A site built largely from helix surface poses a problem of fit: greasy side chains must be covered and nearby charges accommodated, by a partner whose own helices have limited freedom to bend. The target here was a tetratrico peptide repeat group 5 domain-containing protein from Bacilli, and the binder was a helical miniprotein of 73 residues. Nothing was tested at the bench, and every structure and effect on binding was computed.

Target sequence: MSSEELEDALLGLGSTYRTLGEYEKSKQIFLKGMETYPDNKAIQTFYAMTLYNLKEHSKAMEILLNCLTETTKDPAILSYRKAIDFYSNQLDRLWK

Starting binder: SDKELLYELFKQSSEAGVKFAEKFMGPEAPERLKKRVKKIEKALEENPENALSAMAKLIARIFRFFFRSLRRQ

Computed backbone of the complex, before any changes:
Amino acid sequence: MSSEELEDALLGLGSTYRTLGEYEKSKQIFLKGMETYPDNKAIQTFYAMTLYNLKEHSKAMEILLNCLTETTKDPAILSYRKAIDFYSNQLDRLWK
Amino acid sequence: SDKELLYELFKQSSEAGVKFAEKFMGPEAPERLKKRVKKIEKALEENPENALSAMAKLIARIFRFFFRSLRRQ
Repeated sequence: MSSEELEDALLGLGSTYRTLGEYEKSKQIFLKGMETYPDNKAIQTFYAMTLYNLKEHSKAMEILLNCLTETTKDPAILSYRKAIDFYSNQLDRLWK
Repeated sequence: SDKELLYELFKQSSEAGVKFAEKFMGPEAPERLKKRVKKIEKALEENPENALSAMAKLIARIFRFFFRSLRRQ
């Protein structure tokens, strides 16, 4: 089996469970996908969508912000990478 | 192992795929998928390596159809 076939299967199954409303099953598949293929940003992105459905919104945003800074070629976004990384894991913090 | 992961993925994909077909694809699609799943299950006893390849292709085909369905929604 090629790794590409397994990556596609994990991504597709997790997305199918999410579309069926089986969010915990979707989460477990995407967790397995990220354990096996930690550099696959598509798996991370769909995992974040499932987390959103599970009301884990801050974690979903953190994952997507990390994916953004890791994959972007936009120089404006890159110039703020340190700031985005600083905020990404403390989105629940209230600022006065 | 990789073989244990693929067997588990096959079982889950077959079940989820049938549910998806029942919900989104009309009554004949789930029955066609069930028949293909049964053929692959039988082939696993005779030639597991070829059956593993067929399982991976079936999984990929289900999910390509899933994405195509979403475009129409």

At the outset, binder helix 1 ran from target M1 and K32 past L10 and Y17 to L20 and E22, while helix 3 lay against M1, A9, G12, L13, T16 and T19. Each step made two substitutions in the current lead, the best design so far, so neither could be credited alone.

In the first step, F20G with F63Y likely disfavored complex formation, and the starting design remained the lead. Binder F20 had covered target T16 and T19, whereas glycine only grazed L20. At position 63, tyrosine kept the contact with target G12 but exchanged L13 and T16 for L11. Binder F67 reached T16 and F24 left T19. Removing one ring and adding a hydroxyl to another had apparently disturbed the packing.

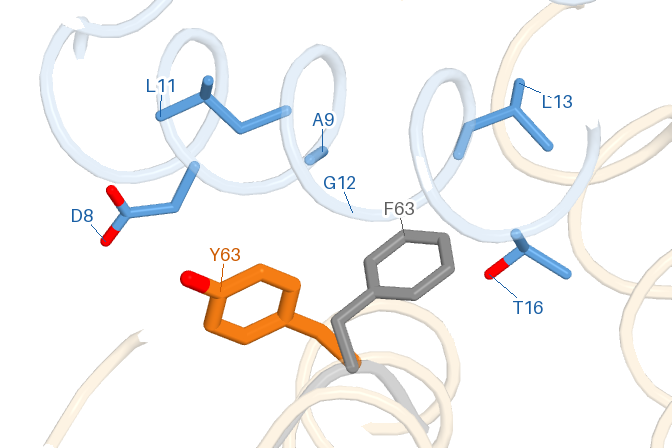
F63Y near target A9, L11, G12, L13 and T16, with the old side chain gray, the new one orange and target residues blue. In every panel, a dashed line is a polar contact in that particular model; the text goes by what most predictions agree on, which may be fewer bonds.

D2K with F66I produced tighter predicted binding than the current lead, and both were carried forward. Neither aspartate nor lysine at binder position 2 held a steady target contact, although a positive charge may have suited the acidic start of the target chain. On helix 3, F66 had rested on target T19, and the more compact isoleucine settled on T16.

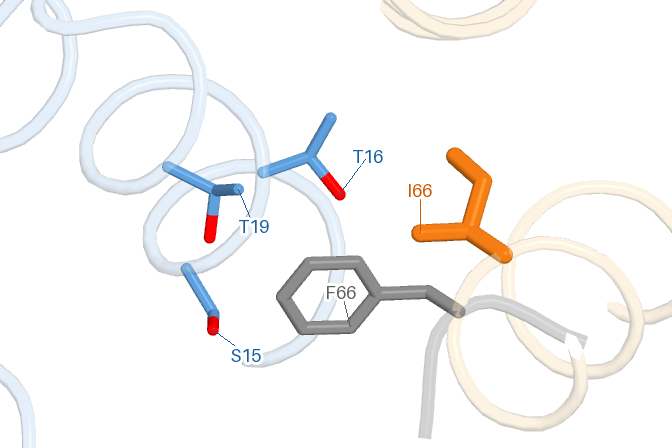
F66I beside target S15, T16 and T19.

With L5I and F63W, the interface was likely worse than that of the current lead, which stood. Binder L5 had lain against target L6 and K32, but isoleucine found no stable partner, and binder L9 lost target L10. Tryptophan kept the phenylalanine's contacts with target G12 and L13, added A9 and T16, and hydrogen-bonded to the A9 backbone. These gains on helix 3 seemingly did not repay the losses on helix 1.

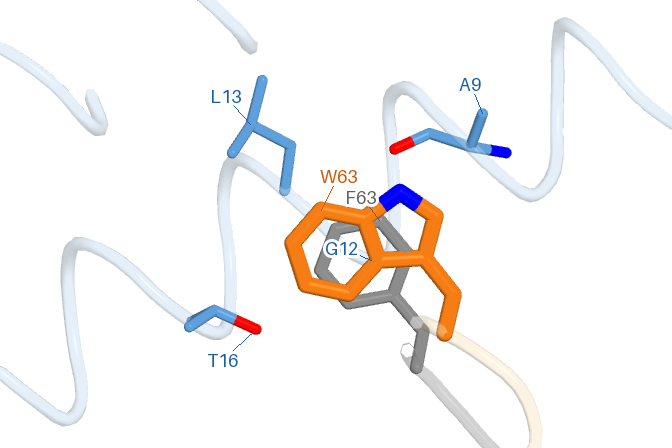
F63W among target A9, G12, L13 and T16.

Y7K with F63N was predicted to be far better than the current lead, and replaced it. Binder position 7 had no lasting target contact before or after. Asparagine at 63 retained target G12 and gave up L13; elsewhere, binder K2 reached target L6, while F20 left T16 and F24 left T19. The contacts did not readily explain the gain. Glycine lets a partner approach the backbone closely, so a small polar group may have suited G12, though K7 could also have helped through its charge.

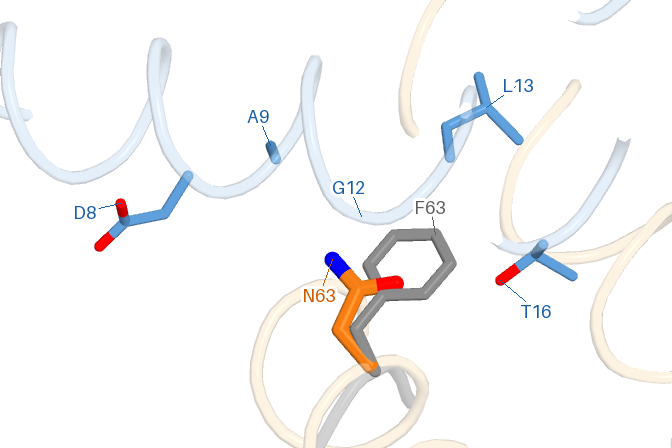
F63N facing target D8, A9, G12, L13 and T16.

K2V with L6I likely disfavored complex formation strongly, and the pair was set aside. Binder K2 had packed against target L6, and binder L6 against target M1. Both replacements merely brushed target L6, although binder F24 regained T19. Valine and isoleucine branch close to the backbone and probably lacked the reach needed at this end.

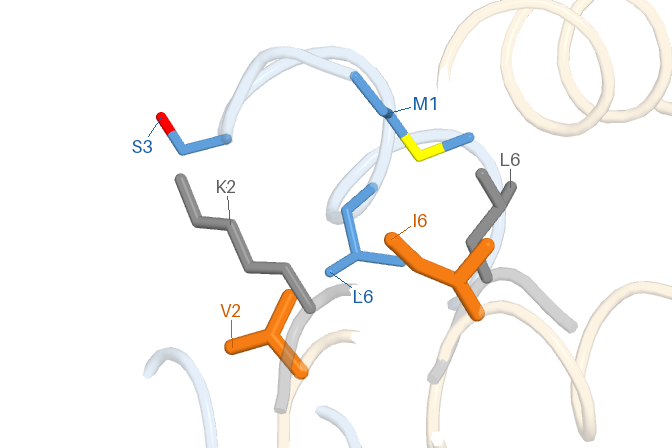
K2V and L6I near target M1, S3 and L6.

F20Y with A56D gave much looser predicted binding than the current lead, and neither was kept. Binder F20 had only skimmed target T19 and L20, whereas tyrosine rested on T16. Aspartate preserved the alanine's contact with target M1 and added a hydrogen bond to its backbone. However, binder K2 lost target L6 and binder L9 lost L10. The new bond may have been poor compensation for that packing and for stripping water from a carboxylate.

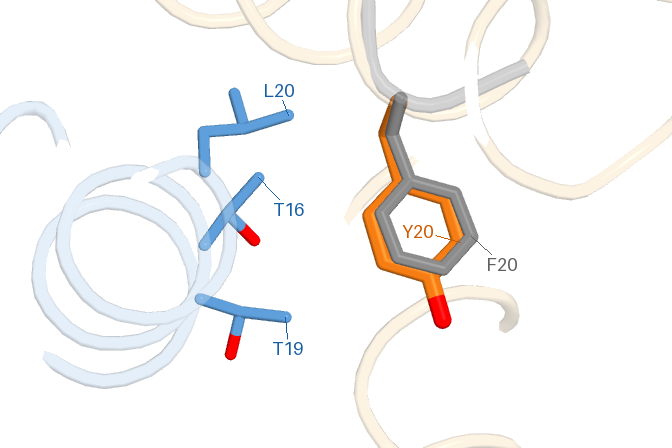
F20Y beside target T16, T19 and L20.

The interface bearing L5Q and I59D was likely far worse than that of the current lead, which was retained. Binder L5 had covered target L6 and L10, while glutamine held neither. Aspartate still sat on target A9, as I59 had, but set a charge against a methyl group that could not satisfy it. Binder K2 and N63 lost their contacts, and Q12 its hydrogen bond to target Y17, although F20 and F24 gained T19. Both sites appeared to favor hydrocarbon.

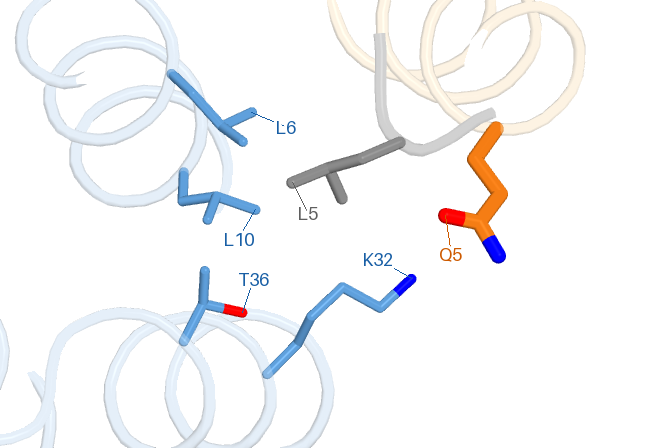
L5Q near target L6, L10, K32 and T36.

S13I with I59V was computed to be far worse than the current lead and went no further. Isoleucine at binder position 13 packed against target L13, which serine had hardly reached, and binder F24 again met T19. Valine at 59, one carbon shorter than isoleucine, nearly lost target A9. Added bulk at one point may have held the helices apart just where another side chain had shrunk.

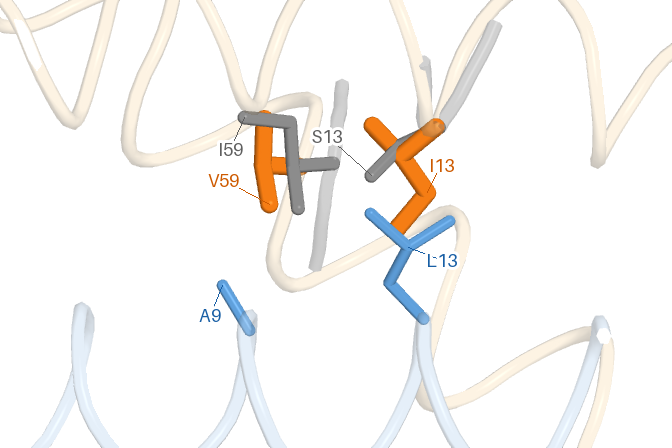
I59V and S13I with target A9 and L13.

Q12E with K19E likely disfavored complex formation, leaving the lead unchanged. Glutamate at binder position 12 preserved the glutamine's packing on target L13 and hydrogen bond to Y17. At 19, contact with target L20 survived, but the salt bridge to E22 became an encounter between like charges. Relief from nearby target K25, and a new bridge from binder E8 to target K32, were apparently not enough.

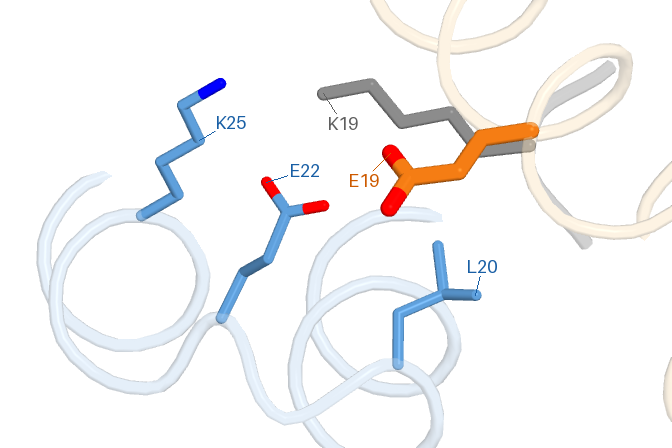
K19E near target L20, E22 and K25.

L6T with L9K produced much looser predicted binding than the current lead, and was discarded. The two binder leucines had covered target M1 and L10, respectively. The variant could not be placed reliably on the target, so its contacts were unknown. A plausible cause was the introduction of a hydroxyl and a charge into a hydrophobic patch.

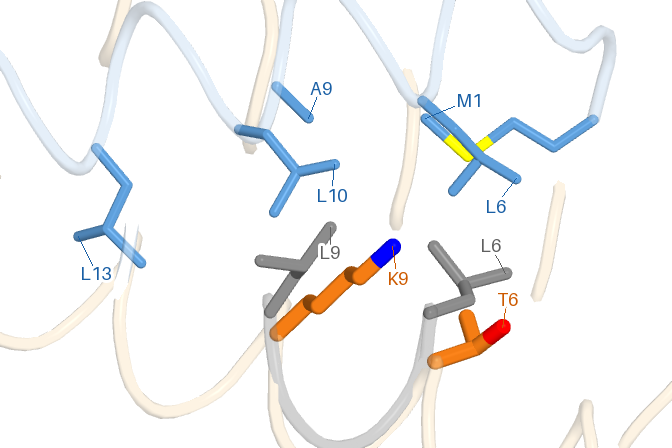
L9K and L6T, laid onto the earlier design's pose, near target M1, L6, A9, L10 and L13.

For K19N with K23M, the interface was likely far worse than that of the current lead, which stayed in place. Binder K19 had laid its carbon chain on target L20 and paired its charge with E22. The short, neutral asparagine lost the bridge and most of the packing. Methionine at 23 covered target L20 better than lysine had, but seemingly could not replace this double role.

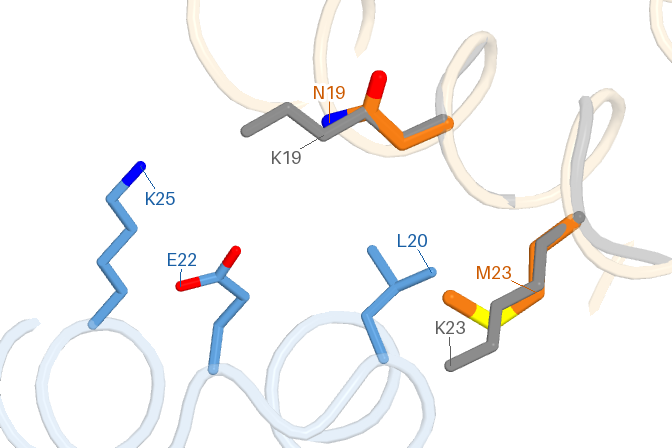
K19N and K23M beside target L20, E22 and K25.

K2E with L6R was predicted to fare far worse than the current lead, and was dropped. Glutamate at binder position 2 loosened the lysine's hold on target L6. Arginine kept the leucine's contact with target M1 and hydrogen-bonded to its backbone, while binder F20 and F24 returned to T16 and T19. The contacts alone did not explain the size of the loss; placing a charge among nonpolar groups may have contributed.

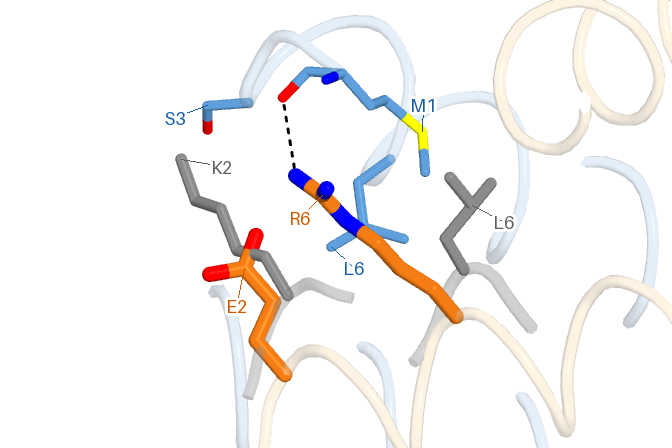
K2E and L6R near target M1, S3 and L6.

L9V with K23R likely favored complex formation, and the variant became the current lead. Binder L9 had packed on target L10 alone, yet the smaller valine met A9, L10 and L13. Arginine hydrogen-bonded to the backbone of target L20, a residue that K23 had scarcely touched. Binder K2 gained target Y37, binder L5 gained T36 and binder L6 gained target L6, although A56 left M1. The pattern suggested that helix 1 had seated more closely.

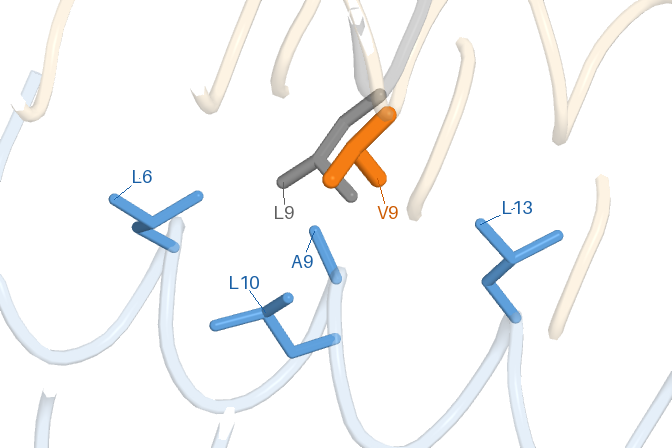
L9V among target L6, A9, L10 and L13.

S13Q with F20L gave looser predicted binding than the current lead, and was not adopted. Glutamine packed on target L13, which serine had only grazed, and hydrogen-bonded to T16. Leucine kept the phenylalanine's contact with target L20 and added T16 and T19, but binder I66 lost T16. The new side chains may have displaced helix 3 from a surface it already covered.

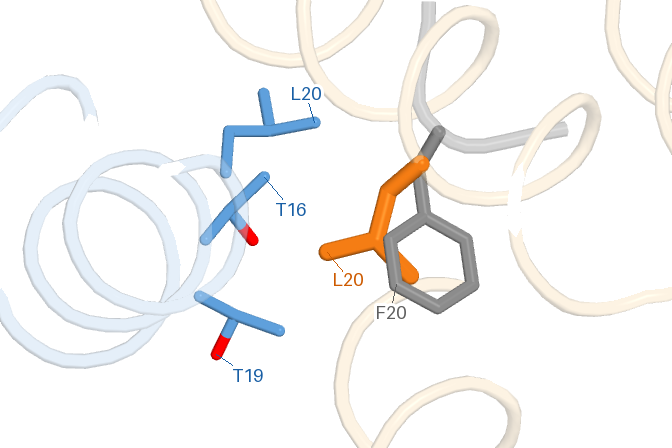
F20L beside target T16, T19 and L20.

The interface with K2F and R23S was likely far worse than that of the current lead, which held. Phenylalanine at binder position 2 kept target L6 but traded Y37 for M1 and S2. Serine at 23 lost the arginine's hydrogen bond to the target L20 backbone and found nothing in its place. Helix 1 had thus given up a contact and a positive charge at each end, either of which may have mattered.

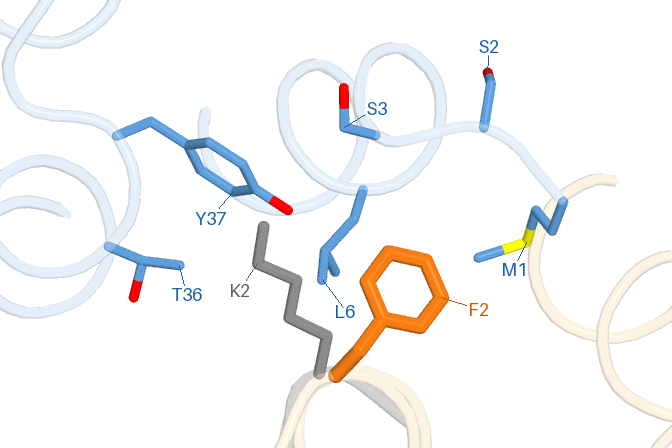
K2F near target M1, S2, S3, L6, T36 and Y37.

K2E with F20Q was modelled as far worse than the current lead, and was also set aside. Glutamate kept target L6, gained M1 and replaced the lysine's packing on Y37 with a hydrogen bond. Glutamine touched target L20 as phenylalanine had, while binder V9 lost L13. Contacts changed little, so the cause may have been an acid near the target's acidic N-terminal stretch, or a polar amide against leucine.

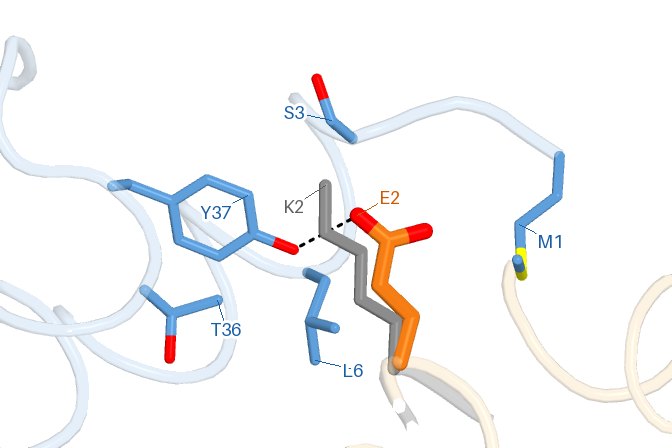
K2E near target M1, S3, L6, T36 and Y37.

L6I with N63L likely disfavored complex formation strongly, and the lead was kept. Both replacements retained their predecessors' partners: target M1 and L6 for binder position 6, and G12 for 63. Nevertheless, binder K2 lost target Y37 and binder L5 lost target L6 and T36, while F20 gained T19 and A56 gained M1. Modest changes of shape had apparently shifted helix 1 away from its closer fit.

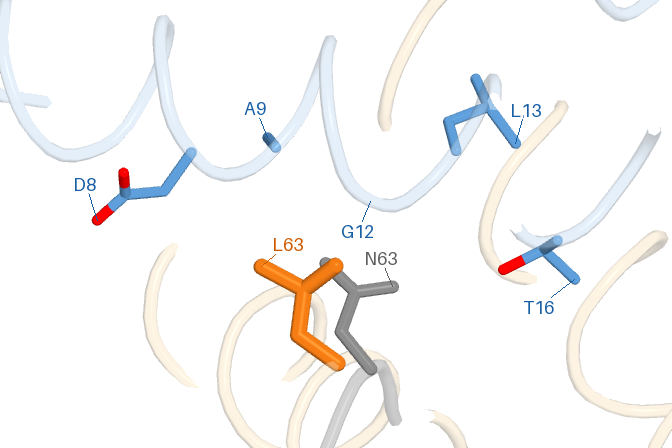
N63L facing target D8, A9, G12, L13 and T16.

The best design overall carried D2K, Y7K, L9V, K23R, F63N and F66I. It was predicted to bind far better than the starting design, with a confidently modelled interface.

Final binder: SKKELLKEVFKQSSEAGVKFAERFMGPEAPERLKKRVKKIEKALEENPENALSAMAKLIARINRFIFRSLRRQ

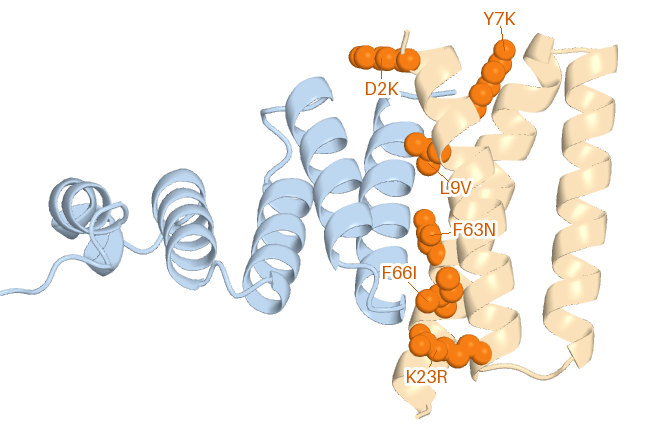
The whole final complex, with the target pale blue, the binder pale orange and the side chains that differ from the start as orange spheres.

Within the limits of paired substitutions, the predictions favored a nonpolar core on helix 1, with binder L5, L6 and V9 covering target M1, L6, A9, L10 and L13. Beyond it, binder Q12 hydrogen-bonded to target Y17, A16 packed on the same ring, and F20 lay on L20. Long, basic side chains suited the ends: binder K2 against target L6 and Y37, K19 paired with E22, and R23 bonded to the L20 backbone. On helix 3, the favored arrangement put binder A56 against target E5, I59 on A9, the small polar N63 over G12, I66 on T16 and L70 on T19.

The predictions disfavored variants that put polar or charged groups at binder positions 5, 6, 9, 56 or 59, swapped leucine for isoleucine at 5 or 6, enlarged S13, replaced F20, set a large hydrophobic group at 63, or removed the positive charge at 2, 19 or 23. An extra contact or hydrogen bond was often accompanied by weaker predicted binding, and this target appeared to reward side chains that let both helices lie close together against it.